The target is a PadR family transcriptional regulator from Bacillota.

Target sequence: MPKKSIYFKFDMLILSLLKQRDCCGYEITNSIKELSDGVIDIKEGSLYPSLYKMVDKGYISSKDEYVNRKLRVYYHIEDAGKEYLEQLIKEYLL

Starting nanobody, numbered sequentially rather than by an antibody scheme: DVQLVESGGGLVQAGGSLRLSCAASGFTFSYFIMYWGRQAPGKGREWVSGIDPLGEVAAYASSVKGRFTISRDNAKNTLYLQMNNLKPEDTALYYCARQNILGPGLGPIVYWGQGTQVTVSS

The predicted pose of the binder on its target:
Amino acid sequence: MPKKSIYFKFDMLILSLLKQRDCCGYEITNSIKELSDGVIDIKEGSLYPSLYKMVDKGYISSKDEYVNRKLRVYYHIEDAGKEYLEQLIKEYLL
Amino acid sequence: DVQLVESGGGLVQAGGSLRLSCAASGFTFSYFIMYWGRQAPGKGREWVSGIDPLGEVAAYASSVKGRFTISRDNAKNTLYLQMNNLKPEDTALYYCARQNILGPGLGPIVYWGQGTQVTVSS
Repeated sequence: MPKKSIYFKFDMLILSLLKQRDCCGYEITNSIKELSDGVIDIKEGSLYPSLYKMVDKGYISSKDEYVNRKLRVYYHIEDAGKEYLEQLIKEYLL
Repeated sequence: DVQLVESGGGLVQAGGSLRLSCAASGFTFSYFIMYWGRQAPGKGREWVSGIDPLGEVAAYASSVKGRFTISRDNAKNTLYLQMNNLKPEDTALYYCARQNILGPGLGPIVYWGQGTQVTVSS
């Protein structure tokens, strides 16, 4: 089984979720909690360093949306992000 | 509750084929990397293959590459292993497992099925 750091896992998890649908930060934290059977219970602010880095690199993009009269930032995976995700998955599996 | 139920094992002659299935329930199947592993008598567990959440990227142990094919059908919550050109060395209990995002290095794999026996006669 390949070895991976926990930081590598967060990028892979976030991109895997976004490949299936666009998500806001809250939806990402809830999905990570579900994926870890409740062990990883973090606030969306803890995701910001990873999200900002991936936006800067062009792996994801962000859009402001209004949901129930509240502003939410939604993230979308871009082609470069899909390529990065494939690399991460190959390293994780291999 | 997470459940993984394997089926499709049996007795087969060398050179033959089998298709294993793993029915998954109790979690969002399409979110997880899934694995096949096996355990031969008197040996430790061996990982066999893994597949990404959408079924686009797969990896195989060198001992099975080119003979086994992992796949998944997310609409049916089912994982598959097509095993071709079977050898007596493939005789084992085959089990599926769900990704533990806390591992490797953060915890053991904790979700696997009972397994299905594959016996390859010469």

All structures here, and all verdicts on whether binding rises, falls or holds, are computed rather than measured.

## Round 1

Q: In the nanobody's CDR3, Q99 grazes target M12 and Y92, and L106 grazes target K9. What should we expect from Q to Y at position 99 with L to W at position 106?

A: Predicted binding is comparable, so the starting design remains the current lead. Y99 finds no steady partner, while W106 packs against target I6, F10 and I40 and makes a backbone hydrogen bond with K9. The pose shifts, and contacts lost elsewhere may offset the gains.

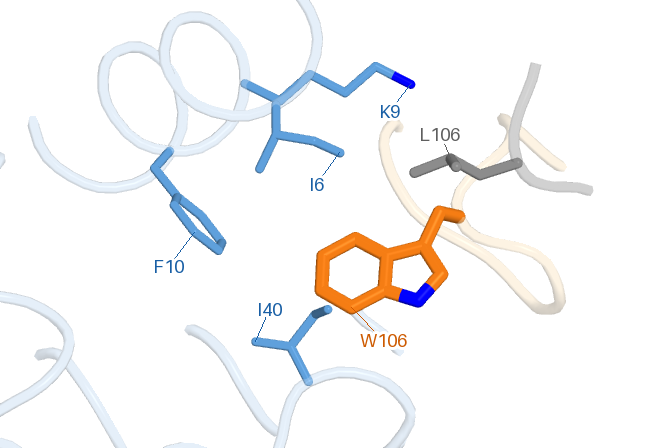
L to W at position 106, old side chain gray and new orange, with target I6, K9, F10 and I40 in blue. These views use one predicted model apiece and draw its polar contacts as dashes; only those that persist from model to model count as bonds in the text.

## Round 2

Q: T28 in CDR1 hydrogen-bonds to target E34. Would you keep or drop T to I at position 28?

A: Either way, modelled binding hardly moves, and T28 stays. Isoleucine cannot form that side-chain bond and only brushes E34, suggesting the bond is dispensable.

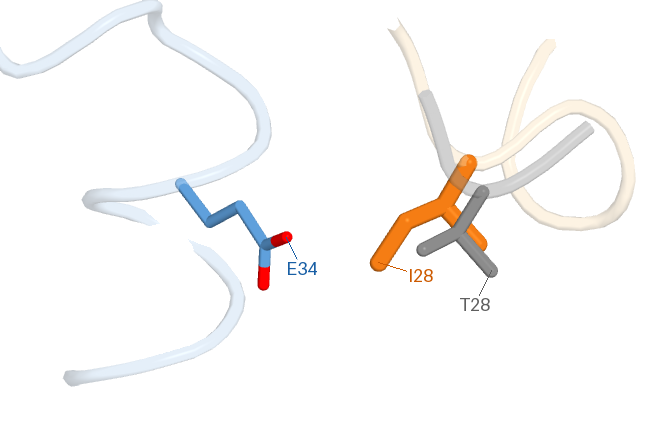
T to I at position 28, beside target E34.

## Round 3

Q: Y31 in CDR1 rests against target L17 and L35, while I51 in CDR2 skims target L93. How would you classify Y to L at position 31 with I to W at position 51?

A: Strongly affinity-reducing, by prediction. No reliable pose emerges, so contacts cannot tell us which mutation is responsible.

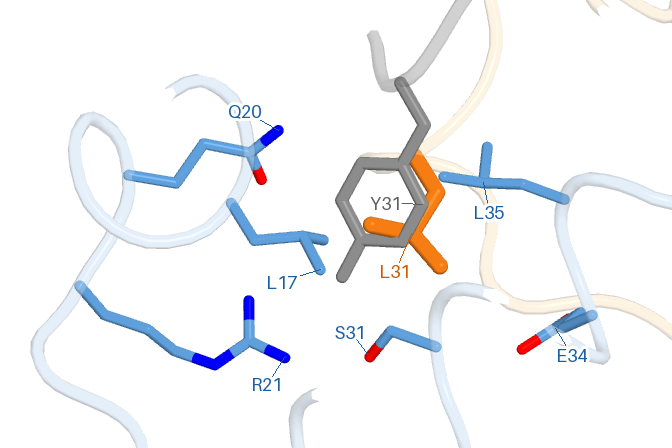
Y to L at position 31, with target residues including L17 and L35.

## Round 4

Q: L54 in CDR2 lies against target K19 and Q20. Does L to F at position 54 cost us anything?

A: No, it gains predicted binding and becomes the current lead. F54 keeps both partners and adds target S16. The broader ring probably covers this helix better, outweighing hydrogen bonds lost from binder T28 and S30.

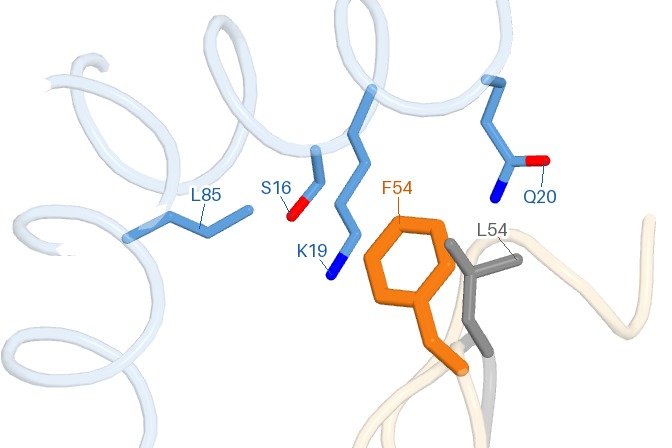
L to F at position 54, with target S16, K19, Q20 and L85.

## Round 5

Q: V57 in CDR2 now contacts target E86, I89, K90 and L93, and binder Q99 leans on target Y92. Does V to I at position 57 with Q to V at position 99 make a better or worse binder?

A: A better one, as modelled, and both join F54 in the current lead. I57 keeps the same partners, while V99 scarcely reaches Y92. The pose shifts, and the hydrogen bonds from binder T28 and S30 return. Isoleucine may fit the helix more snugly, but neither mutation can claim the credit alone.

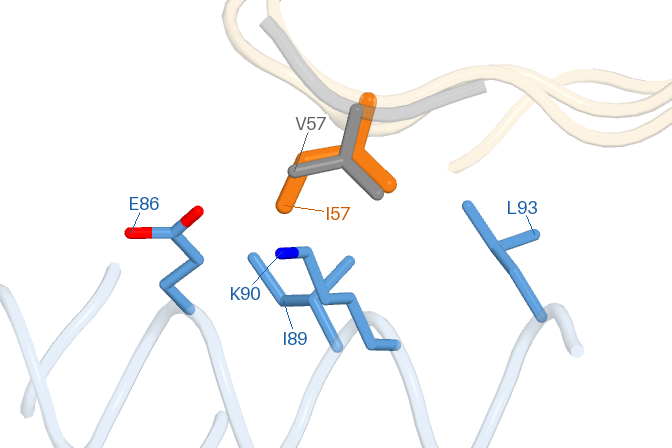
V to I at position 57, with target E86, I89, K90 and L93.

## Round 6

Q: I33 in CDR1 meets target Y92, and L102 in CDR3 meets target K9 and F10. What is the outlook for I to M at position 33 with L to Q at position 102?

A: Binding is expected to be greatly impaired. M33 adds target M12, I89 and L93, but Q102 only grazes target V39 and I40, and binder I101 loses its hold on K9. A polar residue at 102 may unsettle the loop, though methionine could contribute.

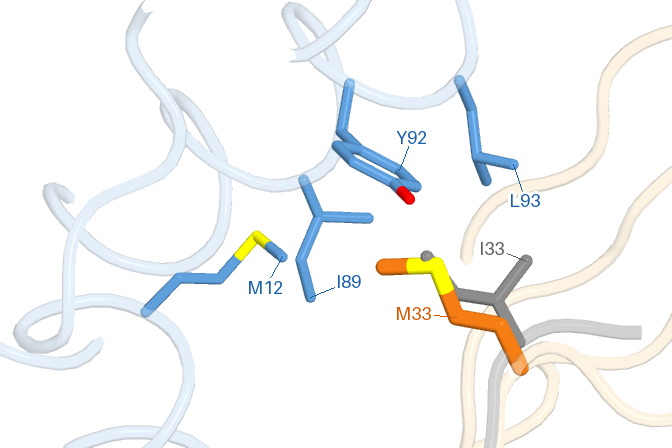
I to M at position 33, with target M12, I89, Y92 and L93.

## Round 7

Q: Binder I57 sits on target E86, I89, K90 and L93, while G107 in CDR3 brushes target K9. Is I to T at position 57 with G to D at position 107 worth keeping?

A: Computed binding is about level, so the current lead stands. T57 retains only I89 and L93, and D107 forms a salt bridge with target K3. The effects may cancel, or both may be small.

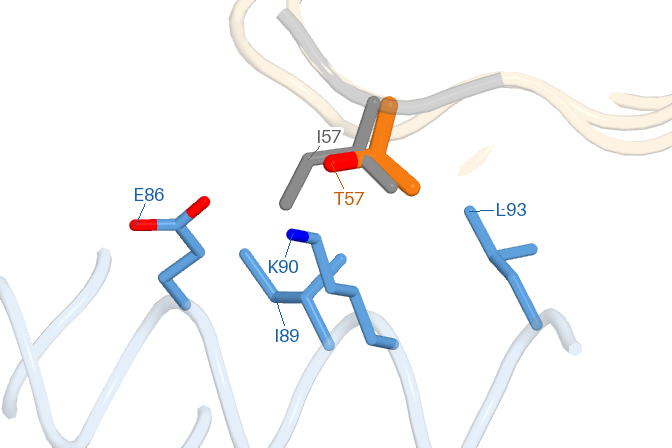
I to T at position 57, with target E86, I89, K90 and L93.

## Round 8

Q: From CDR3, R98 forms a salt bridge with target D37, and Y111 hydrogen-bonds to it. Is R to I at position 98 with Y to I at position 111 affinity-enhancing, affinity-reducing or neutral?

A: Sharply reducing, in the prediction, with no trustworthy pose. Isoleucine's side chain offers neither charge nor a hydrogen-bond donor, which probably deprives the carboxylate of partners it needs.

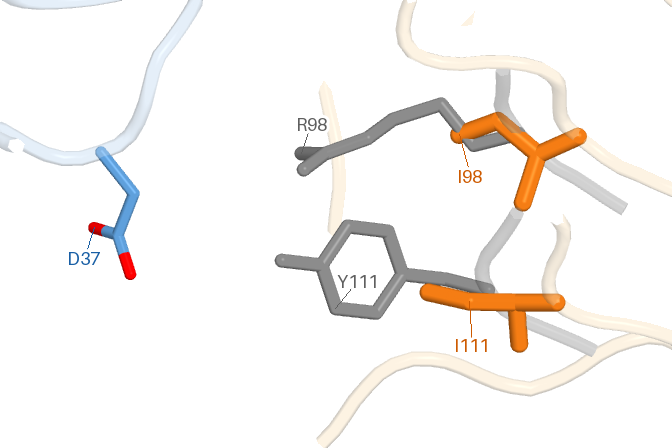
R to I at position 98 and Y to I at position 111, with target D37.

## Round 9

Q: Binder F54 covers target S16, K19 and Q20, and P104 in CDR3 touches target V39. Is there a price for F to W at position 54 with P to T at position 104?

A: Yes, predicted binding falls. W54 adds target L85, while T104 only skims target L13 and I40. The pose shifts and binder T28 and S30 lose hydrogen bonds. Either the larger ring or the missing proline could be responsible.

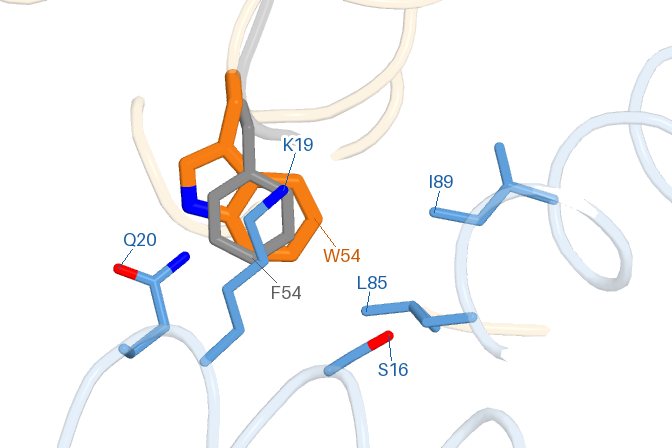
F to W at position 54, with target S16, K19, Q20, L85 and I89.

## Round 10

Q: Binder I33 contacts target Y92, while binder L106 contacts target I6 and makes a backbone hydrogen bond with K9. Are we better or worse off with I to D at position 33 and L to F at position 106?

A: Far worse, as computed, and no dependable pose remains. Burying a charge beside an aromatic ring is a plausible cause, although the phenylalanine is not tested separately.

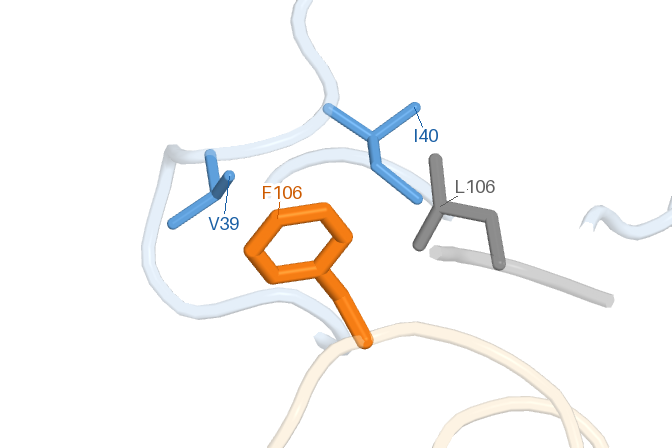
L to F at position 106, the old binder overlaid on the new pose, with target V39 and I40.

## Round 11

Q: P108 in CDR3 lightly touches target K9 and Y92. How should P to W at position 108 compare with the current lead?

A: Expected binding is much weaker. W108 has no lasting target contact, and binder I101 loses its packing and backbone hydrogen bond with K9. Proline may matter for shaping the loop.

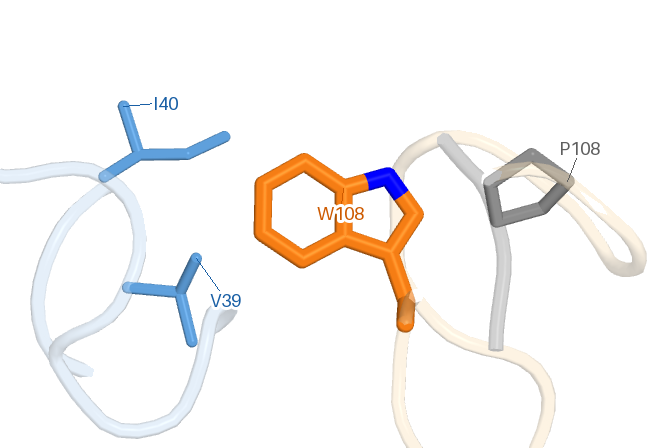
P to W at position 108, the old binder overlaid on the new pose, with target V39 and I40.

## Round 12

Q: Binder Y31 nestles among target L17, Q20, E34 and L35, and E56 in CDR2 forms a salt bridge with target K19. Do we keep Y to A at position 31 with E to V at position 56?

A: Drop it; predicted binding suffers badly and the pose is uncertain. Removing both a large packing surface and a charge pair probably explains this, in unknown proportions.

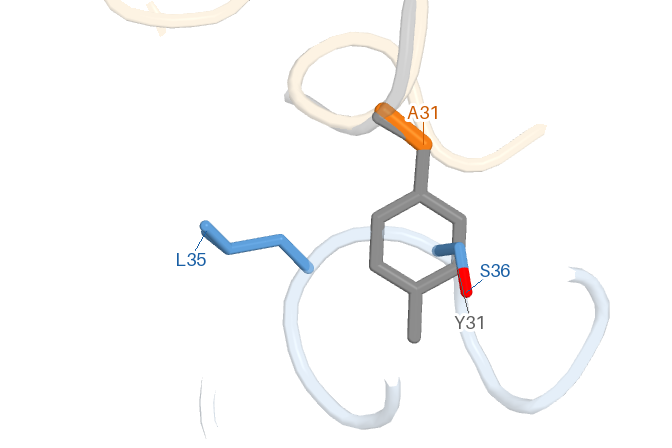
Y to A at position 31, the old binder overlaid on the new pose, with target L35 and S36.

## Round 13

Q: I101 in CDR3 packs against target K9, M12, L13 and Y92, with a backbone hydrogen bond to K9. How would you classify I to V at position 101?

A: Neutral, as modelled, so I101 stays. The shorter valine gives up L13 but preserves the rest, suggesting that this one contact is expendable.

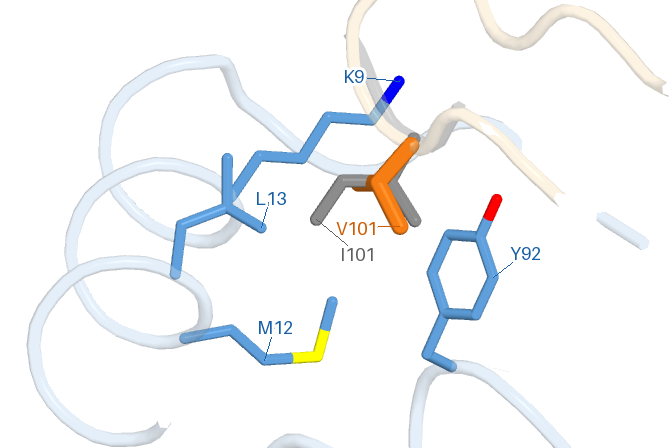
I to V at position 101, with target K9, M12, L13 and Y92.

## Round 14

Q: A58 in CDR2 just reaches target L94, as binder P108 does target K9 and Y92. Do we lose anything through A to N at position 58 with P to F at position 108?

A: Yes, a great deal of predicted binding. N58 still grazes L94, F108 finds no stable partner, and binder I101 again releases K9. The echo of round 11 points toward the proline replacement.

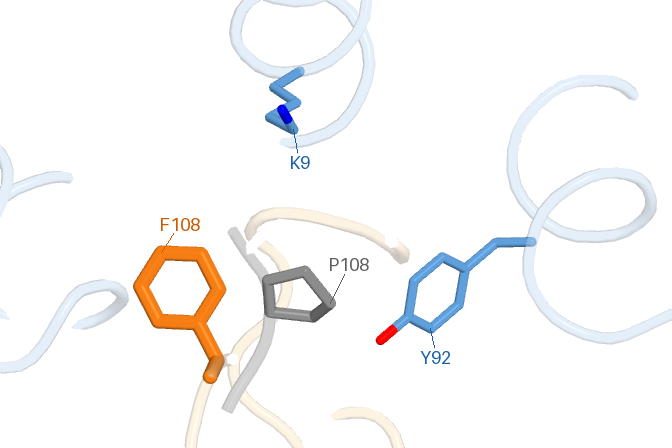
P to F at position 108, with target K9 and Y92.

## Round 15

Q: Binder P104 rests on target V39. Could you judge whether P to R at position 104 gives a better or worse binder?

A: A worse one, by prediction. Arginine makes no persistent contact. As with threonine in round 9, losing proline's rigidity or its nonpolar contact with V39 may be the cost.

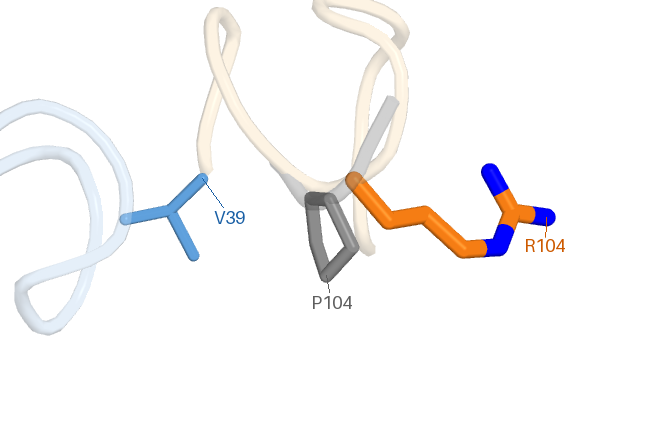
P to R at position 104, beside target V39.

## Round 16

Q: F32 in CDR1 leans against target L35. What do you expect of F to E at position 32?

A: Computed binding is severely impaired. E32 still touches L35, but a carboxylate is presumably a poor neighbour for leucine. Hydrogen bonds from binder S30 to target Q20 and binder N100 to target D37 also disappear.

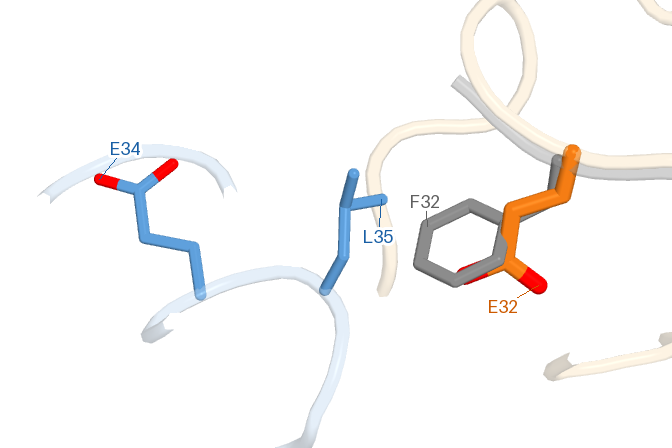
F to E at position 32, with target E34 and L35.

## Round 17

Q: Binder Y31 contacts target L17, Q20, E34 and L35, and binder E56 pairs with target K19. Would you keep Y to T at position 31 with E to Y at position 56?

A: Drop it; modelled binding falls steeply, without a convincing pose. Every variant replacing Y31 fares this way, suggesting its ring matters, though each carries a second mutation.

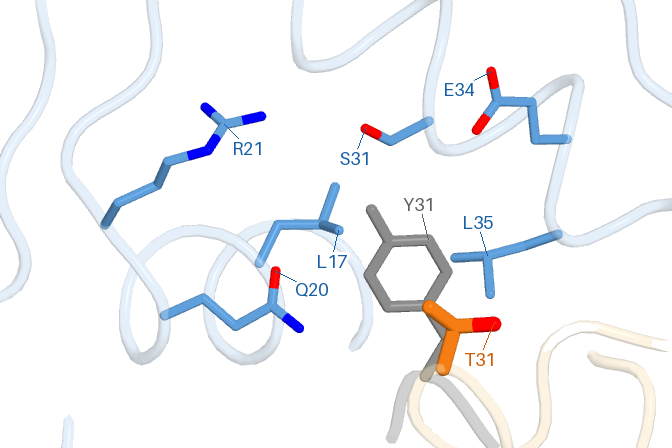
Y to T at position 31, with target residues including L17, Q20, E34 and L35.

## Round 18

Q: S30 in CDR1 hydrogen-bonds to target Q20, and binder F54 lies over target S16, K19 and Q20. Does S to Y at position 30 with F to E at position 54 enhance, reduce or preserve affinity?

A: It greatly reduces predicted affinity, and the binder cannot be placed reliably. Tyrosine may crowd Q20, while glutamate may fail to replace the ring's packing.

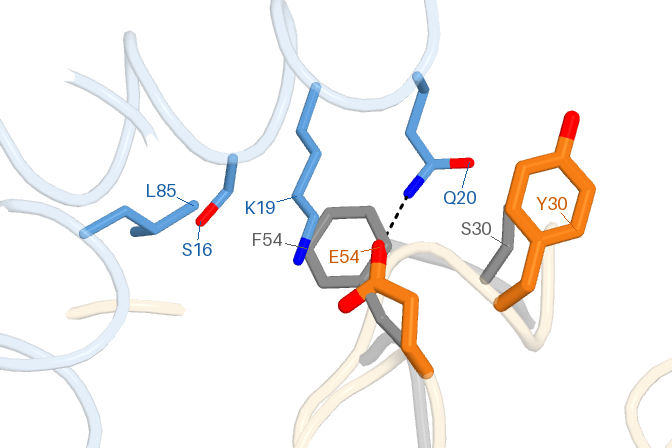
S to Y at position 30 and F to E at position 54, with target S16, K19, Q20 and L85.

## Round 19

Q: Binder I33 touches target Y92, and binder I101 touches target K9, M12, L13 and Y92. Does I to L at both positions 33 and 101 cost anything?

A: No, expected binding holds, and the current lead is unchanged. L33 adds target M12 and L93, while L101 loses packing against K9 but keeps the backbone hydrogen bond. Both sites appear to accept a similar aliphatic side chain.

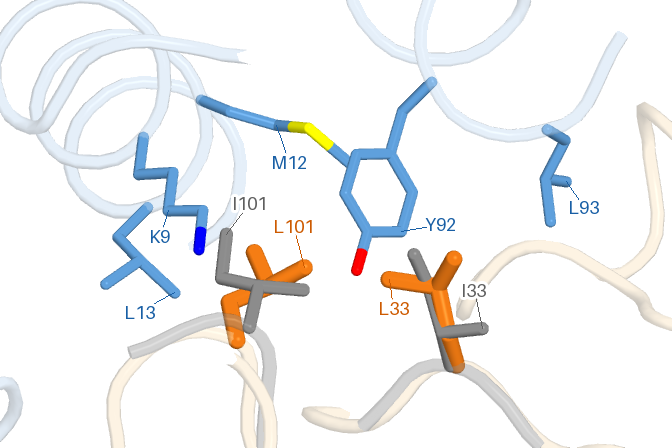
I to L at positions 33 and 101, with target K9, M12, L13, Y92 and L93.

## What this target wants

The best design overall is: DVQLVESGGGLVQAGGSLRLSCAASGFTFSYFIMYWGRQAPGKGREWVSGIDPFGEIAAYASSVKGRFTISRDNAKNTLYLQMNNLKPEDTALYYCARVNILGPGLGPIVYWGQGTQVTVSS

It carries L to F at position 54, V to I at position 57 and Q to V at position 99. Its predicted binding is far better than the start's, with moderate confidence in the modelled interface.

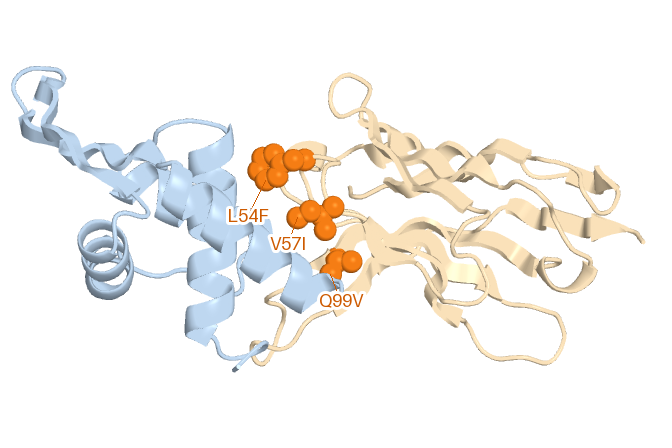
The final complex, target pale blue and binder pale orange, with side chains that differ from the start as orange spheres.

The predictions favor nonpolar packing along the target's helices. That means aromatic residues at binder positions 31 and 32 against target L35, phenylalanine at 54 over target S16, K19 and Q20, and an aliphatic residue at 33 beside target Y92. Isoleucine at 57, against target I89 and L93, is favored together with valine at 99.

In CDR3, they favor an aliphatic residue at 101 that preserves the backbone hydrogen bond with target K9, leucine at 102, and prolines at 104 and 108. They also favor keeping binder R98 and Y111 on target D37, and binder E56 on target K19, although the evidence for these, as for positions 31 and 102, comes only from paired mutations.

They argue against acidic residues at the packing positions, most clearly 32 and possibly 33 and 54, and against bulky aromatics at 108. Extra contacts alone do not ensure better predicted binding, especially when CDR3 loses part of its grip on target K9.